# Reading a minibinder's interface with YxlF, mutation by mutation

The surface this binder covers is a patch of helix and loops, with aromatic and aliphatic side chains lying among charged ones. It belongs to YxlF, a putative ABC transporter ATP-binding protein from Bacillota.

Target sequence: MIEIKNLVKHYGQVVAVNDISFKVKEGEILGFLGPNGAGKSTTMNIITGYLPSTSGTVAVDGYDITTHPEEVKKRIGYLPEQPPLYKDMTVTEYLNFVSDLKKAPKNKKKSELSDIMELVGLTDHRKRLIDNLSKGYRQRVGLAQALIANPKVLILDEPTVGLDPKQIVEIRRVIKGLASDRTIILSTHILPEVSMICERVVIINKGQIAAEDTPDRLSSNLSKISKLNLTVKGDKDKVLKTLGNIPNVKYVTMTTKAEDSIFKYVLETKNNNDIREEIFFRMAENKMPILEMKPSAATLEDIFISVVNNTGITQTEEE

Starting 63-residue binder: DLMKEAFELIREFLKSGNYTEEEFENFAHKIMAALSIYVATGDAEELKKVMEELKIKLELQNV

Backbone model:
Amino acid sequence: MIEIKNLVKHYGQVVAVNDISFKVKEGEILGFLGPNGAGKSTTMNIITGYLPSTSGTVAVDGYDITTHPEEVKKRIGYLPEQPPLYKDMTVTEYLNFVSDLKKAPKNKKKSELSDIMELVGLTDHRKRLIDNLSKGYRQRVGLAQALIANPKVLILDEPTVGLDPKQIVEIRRVIKGLASDRTIILSTHILPEVSMICERVVIINKGQIAAEDTPDRLSSNLSKISKLNLTVKGDKDKVLKTLGNIPNVKYVTMTTKAEDSIFKYVLETKNNNDIREEIFFRMAENKMPILEMKPSAATLEDIFISVVNNTGITQTEEE
Amino acid sequence: DLMKEAFELIREFLKSGNYTEEEFENFAHKIMAALSIYVATGDAEELKKVMEELKIKLELQNV
Repeated sequence: MIEIKNLVKHYGQVVAVNDISFKVKEGEILGFLGPNGAGKSTTMNIITGYLPSTSGTVAVDGYDITTHPEEVKKRIGYLPEQPPLYKDMTVTEYLNFVSDLKKAPKNKKKSELSDIMELVGLTDHRKRLIDNLSKGYRQRVGLAQALIANPKVLILDEPTVGLDPKQIVEIRRVIKGLASDRTIILSTHILPEVSMICERVVIINKGQIAAEDTPDRLSSNLSKISKLNLTVKGDKDKVLKTLGNIPNVKYVTMTTKAEDSIFKYVLETKNNNDIREEIFFRMAENKMPILEMKPSAATLEDIFISVVNNTGITQTEEE
Repeated sequence: DLMKEAFELIREFLKSGNYTEEEFENFAHKIMAALSIYVATGDAEELKKVMEELKIKLELQNV
């Protein structure tokens, strides 16, 4: 259990984190989503104890980081966005160095490092200089160091940033496997990572939490019926005029011609109103049968763009 | 190169073996935090402070 209460961080007059509160349940993967500069890395550095907060509390399994820092730090493995690798060491030398620094059990050191290297796919690179590794393999070294001494909590800051698609898939698989017996906070601005790996999402912008829920609930609450894909039989201009005259239609555009007299359209509604029934009856009255009507899936991209472009969720403003 | 100096100093500290577990934990966390800040931002102030603390600690152990 990780508890964050009223967390604040100032850098002079700049408020990098502005009164955020959230919880992470044991065994959960929490996604921490936001644009660069939103307060993600600052929040991660405070939770790990790398950076003191201005105010607020951080507790891990009931231990407050300010009163029991040693108990909190033992429980956390941290992969910062830019891991502090020493490029003049081999992979094995660096991991041994970190093992000694974390006071990992000496009687299990060799087997632990071997198991970690196998888990993250470093075994064949164990004798290579870190300077000679690709960015993807340096990131694996960073993940490996975070696992040393078997922490029950992992804090992963942008773990796939700058990697090629094959490396991203492999790293995601490793992260998902680690969650079987660990609690994970994963920060990212990469939306597929949140959708594929995380059970809950916190969206942060300008140092504040803009939304918190499951990916599915966030999608359904914001954009459930806001866009519709229609296939309609009828004259293009007549269909567009009829659809455009329906109350609460923001706009409608024709996208493609499917067959003679059959066209596909995208229709956007005002204020997420569900007007499917009105569309059905209006088009039927005009003898322009609807052959298909389906909602466009609300995505985390839609939610993220809404948060980035506004001071909050946009449900309070007319377009 | 400040990263090279830092890592060599940390190696020397680890090899010394003359530290309590509390002393070691205190410096280990400060070291990793300071290294991470330096790599991320280029701000070496905290790293230099930690390195100076380590140098003093090693000098006391040699006396």

Nothing here has been assayed, so every structure and every effect on binding is a model's prediction.

At the start, binder helix 1 lays F7, I10, R11 and L14 around target F97. Helix 2 runs past target L101 and Y50 to Q82 and P84. All mutations are in the binder, and each variant is compared with the baseline, meaning the best design so far.

## 1. E25->Q

As far as predicted binding goes, E25->Q is neutral. On helix 2, E25 only grazes target E70, and glutamine finds no lasting partner, so there seems little to gain or lose. E25 stays.

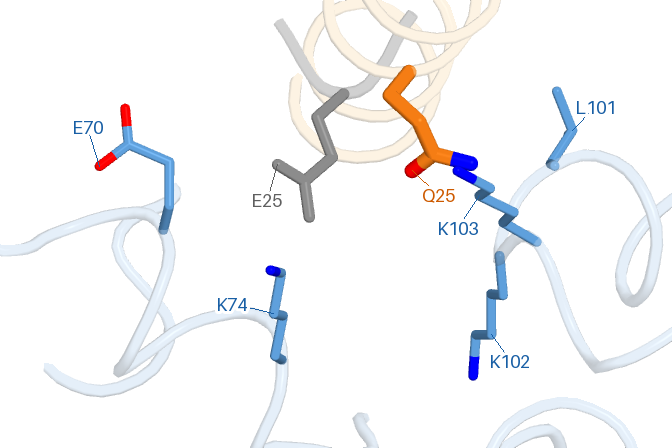
E25->Q near target E70 and K103, with the old side chain gray, the new one orange and target residues blue. Here and below, any dashes link polar atoms that lie close in one sampled model; some don't hold up in repeat predictions, and the text doesn't count them.

## 2. F7->N and A33->K

With F7->N and A33->K together, the binder is predicted to bind more weakly than the baseline. F7 nestles among target L85, Y86, Y94 and F97, while A33 on helix 2 rests against target Y50. The variant cannot be placed reliably. Losing a hydrophobic anchor or crowding Y50 could each hurt, but the pair doesn't separate them. Neither is kept.

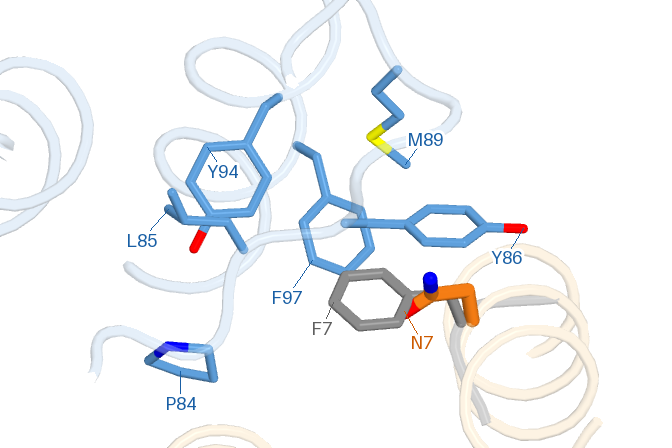
F7->N, overlaid on the baseline pose, among target L85, Y86, Y94 and F97.

## 3. K4->A

The modelled affinity with K4->A trails that of the baseline. K4, on helix 1, merely brushes target Y86, and the alanine variant's position is uncertain. So faint a contact doesn't explain the loss. Lysine remains.

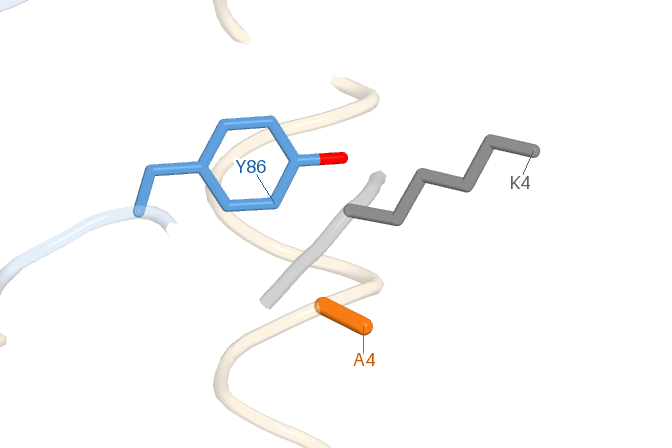
K4->A beside target Y86.

## 4. A33->V

With A33->V, predicted affinity decreases. Alanine's methyl group fits against target Y50, whereas valine yields no dependable pose. A branched side chain may simply need more room than the ring leaves, and A33 is retained.

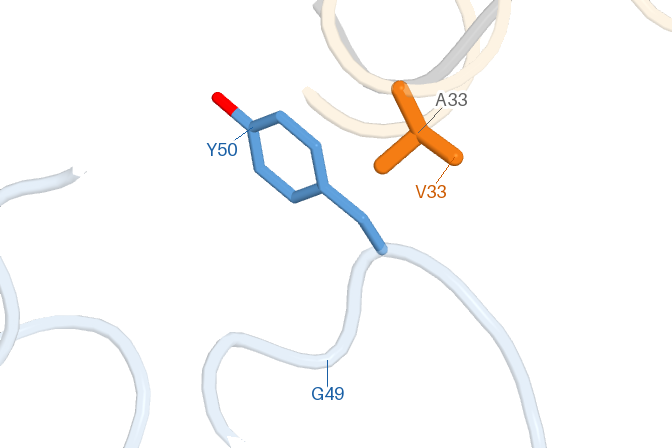
A33->V beside target G49 and Y50.

## 5. A28->Y

Bottom line on A28->Y: poorer predicted binding. A28 on helix 2 sits against target L101. Where tyrosine would settle is unclear, but its bulk could hold the helix off the surface. The mutation is dropped.

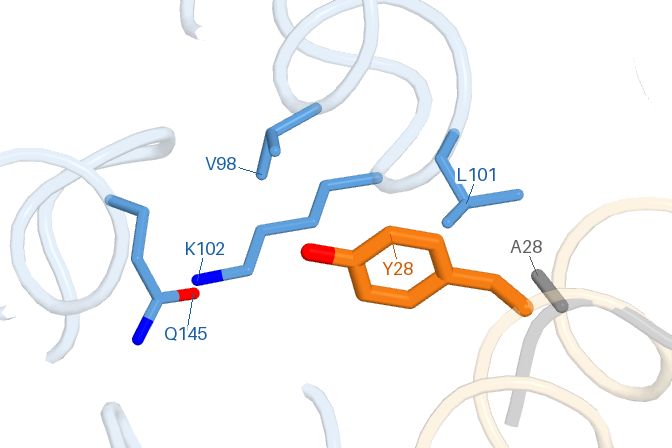
A28->Y, overlaid on the baseline pose, near target V98, L101, K102 and Q145.

## 6. K30->R

K30->R is expected to improve binding. Neither side chain at this helix 2 position keeps a contact with the target. The gains appear on helix 1: binder K4 forms a salt bridge with target D88, binder F7 reaches target P84, and binder E8 meets target Y86. The binder may seat itself a little differently, though no direct contact explains why. R30 joins the baseline.

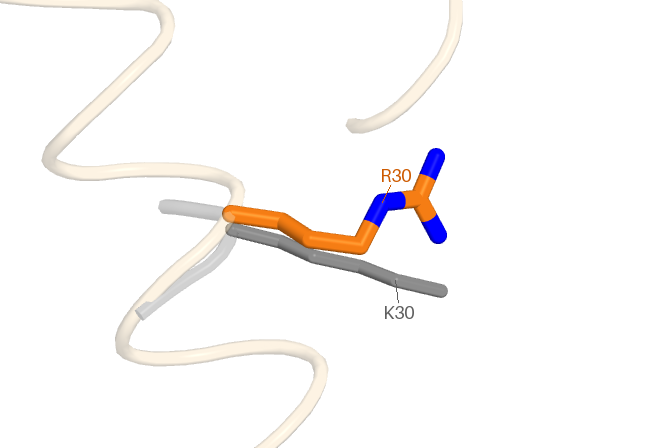
K30->R, with no target residue near enough to draw.

## 7. A28->M

For predicted binding, A28->M is strongly detrimental. Alanine now only skims target L101, and the methionine variant has no trustworthy placement. Since a flexible hydrophobic chain and an aromatic ring both lose here, size is the likely problem. A28 stays.

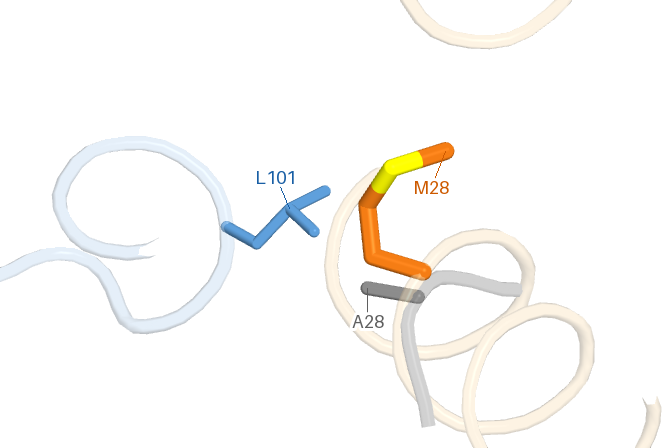
A28->M beside target L101.

## 8. E25->Q with R30 present

Evaluated in this background, E25->Q is modelled to bind about as strongly as the baseline. E25 now makes a salt bridge with target K103 but lies near the like charge of target E70. Glutamine gives up both and rests against E70, so the lost attraction and relieved repulsion may cancel.

Elsewhere, binder K4 and E21 gain packing against target Y86 and K103 respectively, while binder F7 loses target P84. The baseline is unchanged.

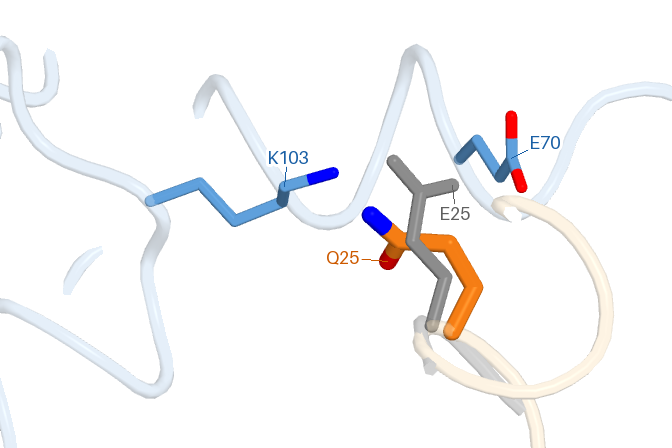
E25->Q with target E70 and K103.

## 9. A33->Q

The computed affinity with A33->Q falls far behind the baseline's. Alanine's contact with target Y50 gives way to an uncertain pose, and the mutation is discarded. Every larger residue tried here, whether charged, hydrophobic or polar, belongs to a losing variant, which suggests a tight space.

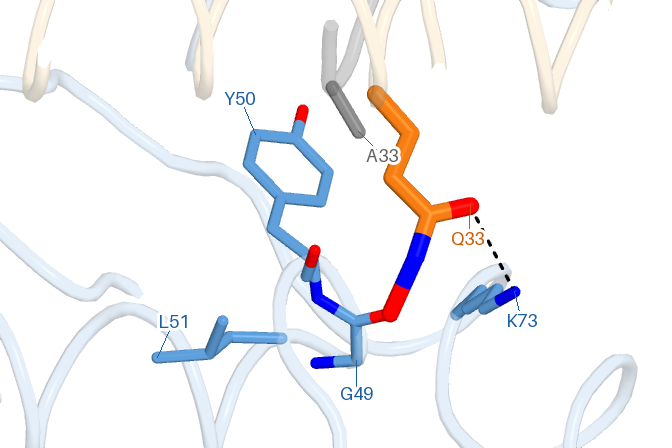
A33->Q near target G49, Y50, L51 and K73.

## 10. S36->V

With S36->V, affinity is predicted to increase. Serine, on helix 2, touches target Y50, and valine keeps that contact while adding target P80 and P84. A tyrosine ring and prolines offer a largely nonpolar surface, which probably suits methyl groups better than a hydroxyl. V36 is carried forward.

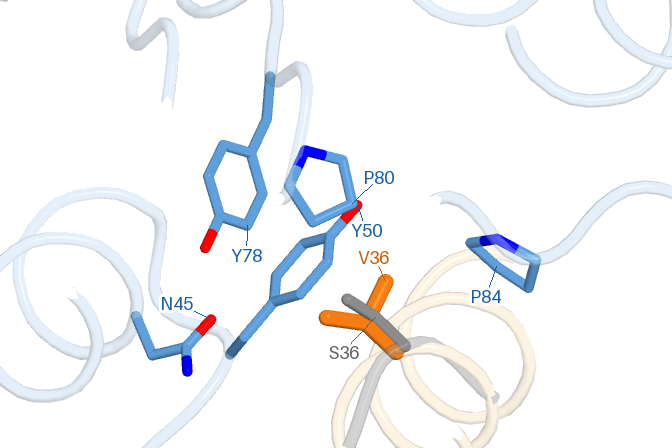
S36->V among target Y50, Y78, P80 and P84.

## 11. V36->N

The verdict on V36->N: much poorer predicted binding. Asparagine still reaches target Y50 and P80 but loses P84. Its amide probably also sheds water without gaining a hydrogen bond in return. Together with serine, this points to a preference for nonpolar packing, and valine stays.

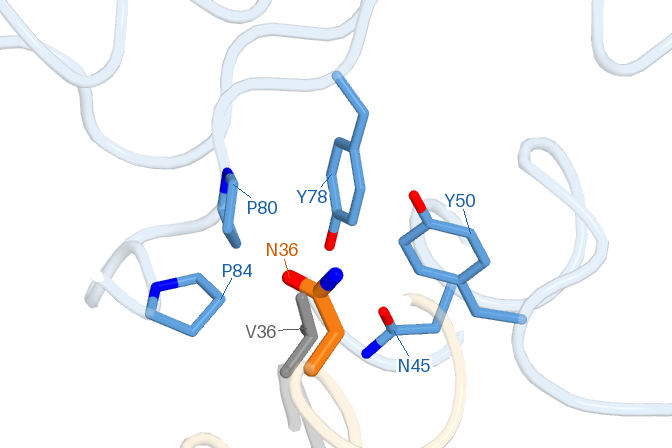
V36->N among target Y50, Y78, P80 and P84.

## 12. H29->F and A40->Q

H29->F and A40->Q, both on helix 2, are together expected to improve binding. H29 hydrogen-bonds to the target's G49 backbone and to K73, and lies against Y50 and K73. Phenylalanine gives up those bonds and packs against G49, Y50 and K73.

Meanwhile, A40 hardly reaches target Q82, whereas the longer glutamine hydrogen-bonds to target N45. The ring packing, the new bond or both could account for the gain, since neither mutation is tested alone. Both enter the baseline.

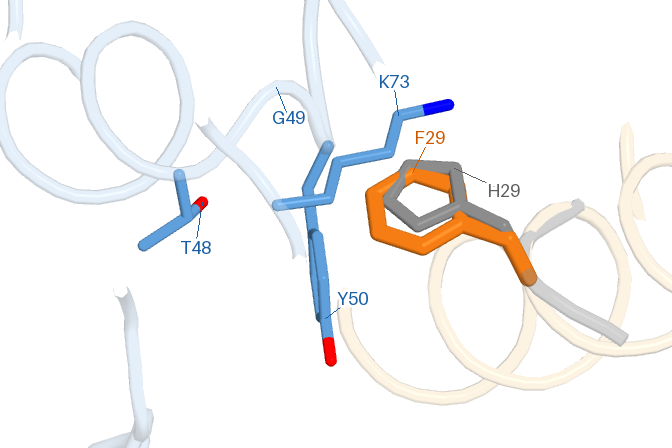
H29->F near target T48, G49, Y50 and K73.

## 13. V39->I

In terms of modelled binding, V39->I is neutral. Both residues, on helix 2, lean on target Q82 and P84. The extra carbon seems tolerated but finds no new partner, so V39 remains.

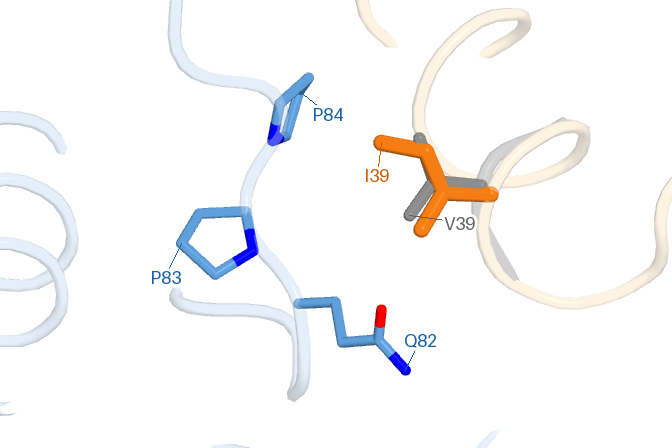
V39->I beside target Q82, P83 and P84.

## 14. Q40->Y

The Q40->Y variant is predicted to bind far more weakly than the baseline. The hydrogen bond to target N45 disappears and the binder adopts a different pose. There, tyrosine lies against target A211, L218 and N221 and hydrogen-bonds to D213 and N221. These contacts belong to another arrangement, so they shouldn't be read as additions to the old interface, where the ring may fit poorly. Q40 is kept.

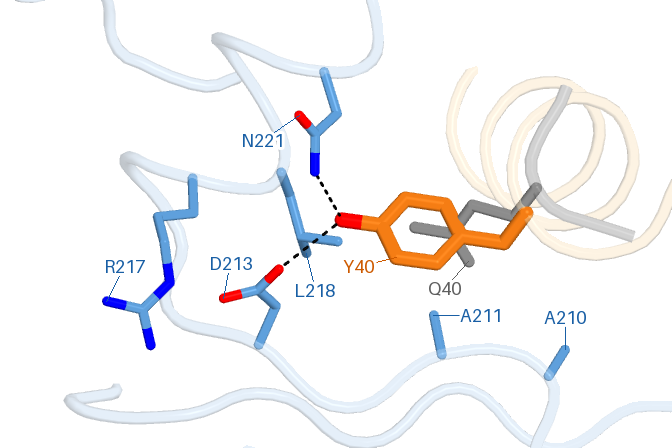
Q40->Y, with the old binder overlaid on the new pose, near target A211, D213, L218 and N221.

## What this target wants from a binder

The best design carries H29->F, K30->R, S36->V and A40->Q, and is predicted to bind far better than the start, with a confidently modelled interface.

Final sequence: DLMKEAFELIREFLKSGNYTEEEFENFAFRIMAALVIYVQTGDAEELKKVMEELKIKLELQNV

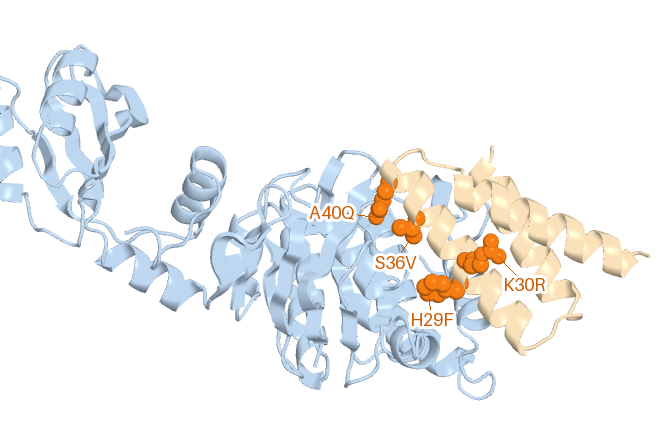
The final complex, with the target pale blue, the binder pale orange and side chains that differ from the start as orange spheres.

The predictions favor a hydrophobic face spread over both binder helices. On helix 1, aromatic F7 sits among target P84, L85, Y86, Y94 and F97. Binder I10, L14, F24 and M32 cover the target's F97 and L101 patch, though no variant tests them. On helix 2, position 36 favors a compact nonpolar side chain against target Y50, P80 and P84, and position 39 accepts valine or isoleucine. F29 and Q40 are favored as a pair.

Around that face, binder K4 pairs with target D88, and binder E21 and E25 with target K103, although glutamine serves about as well at 25. Arginine is favored at 30, apparently indirectly.

The predictions argue against enlarging binder A28 or A33, putting a polar residue at 36, trimming K4 to alanine or placing tyrosine at 40. Making position 7 polar also looks risky, though that evidence comes from a double mutation.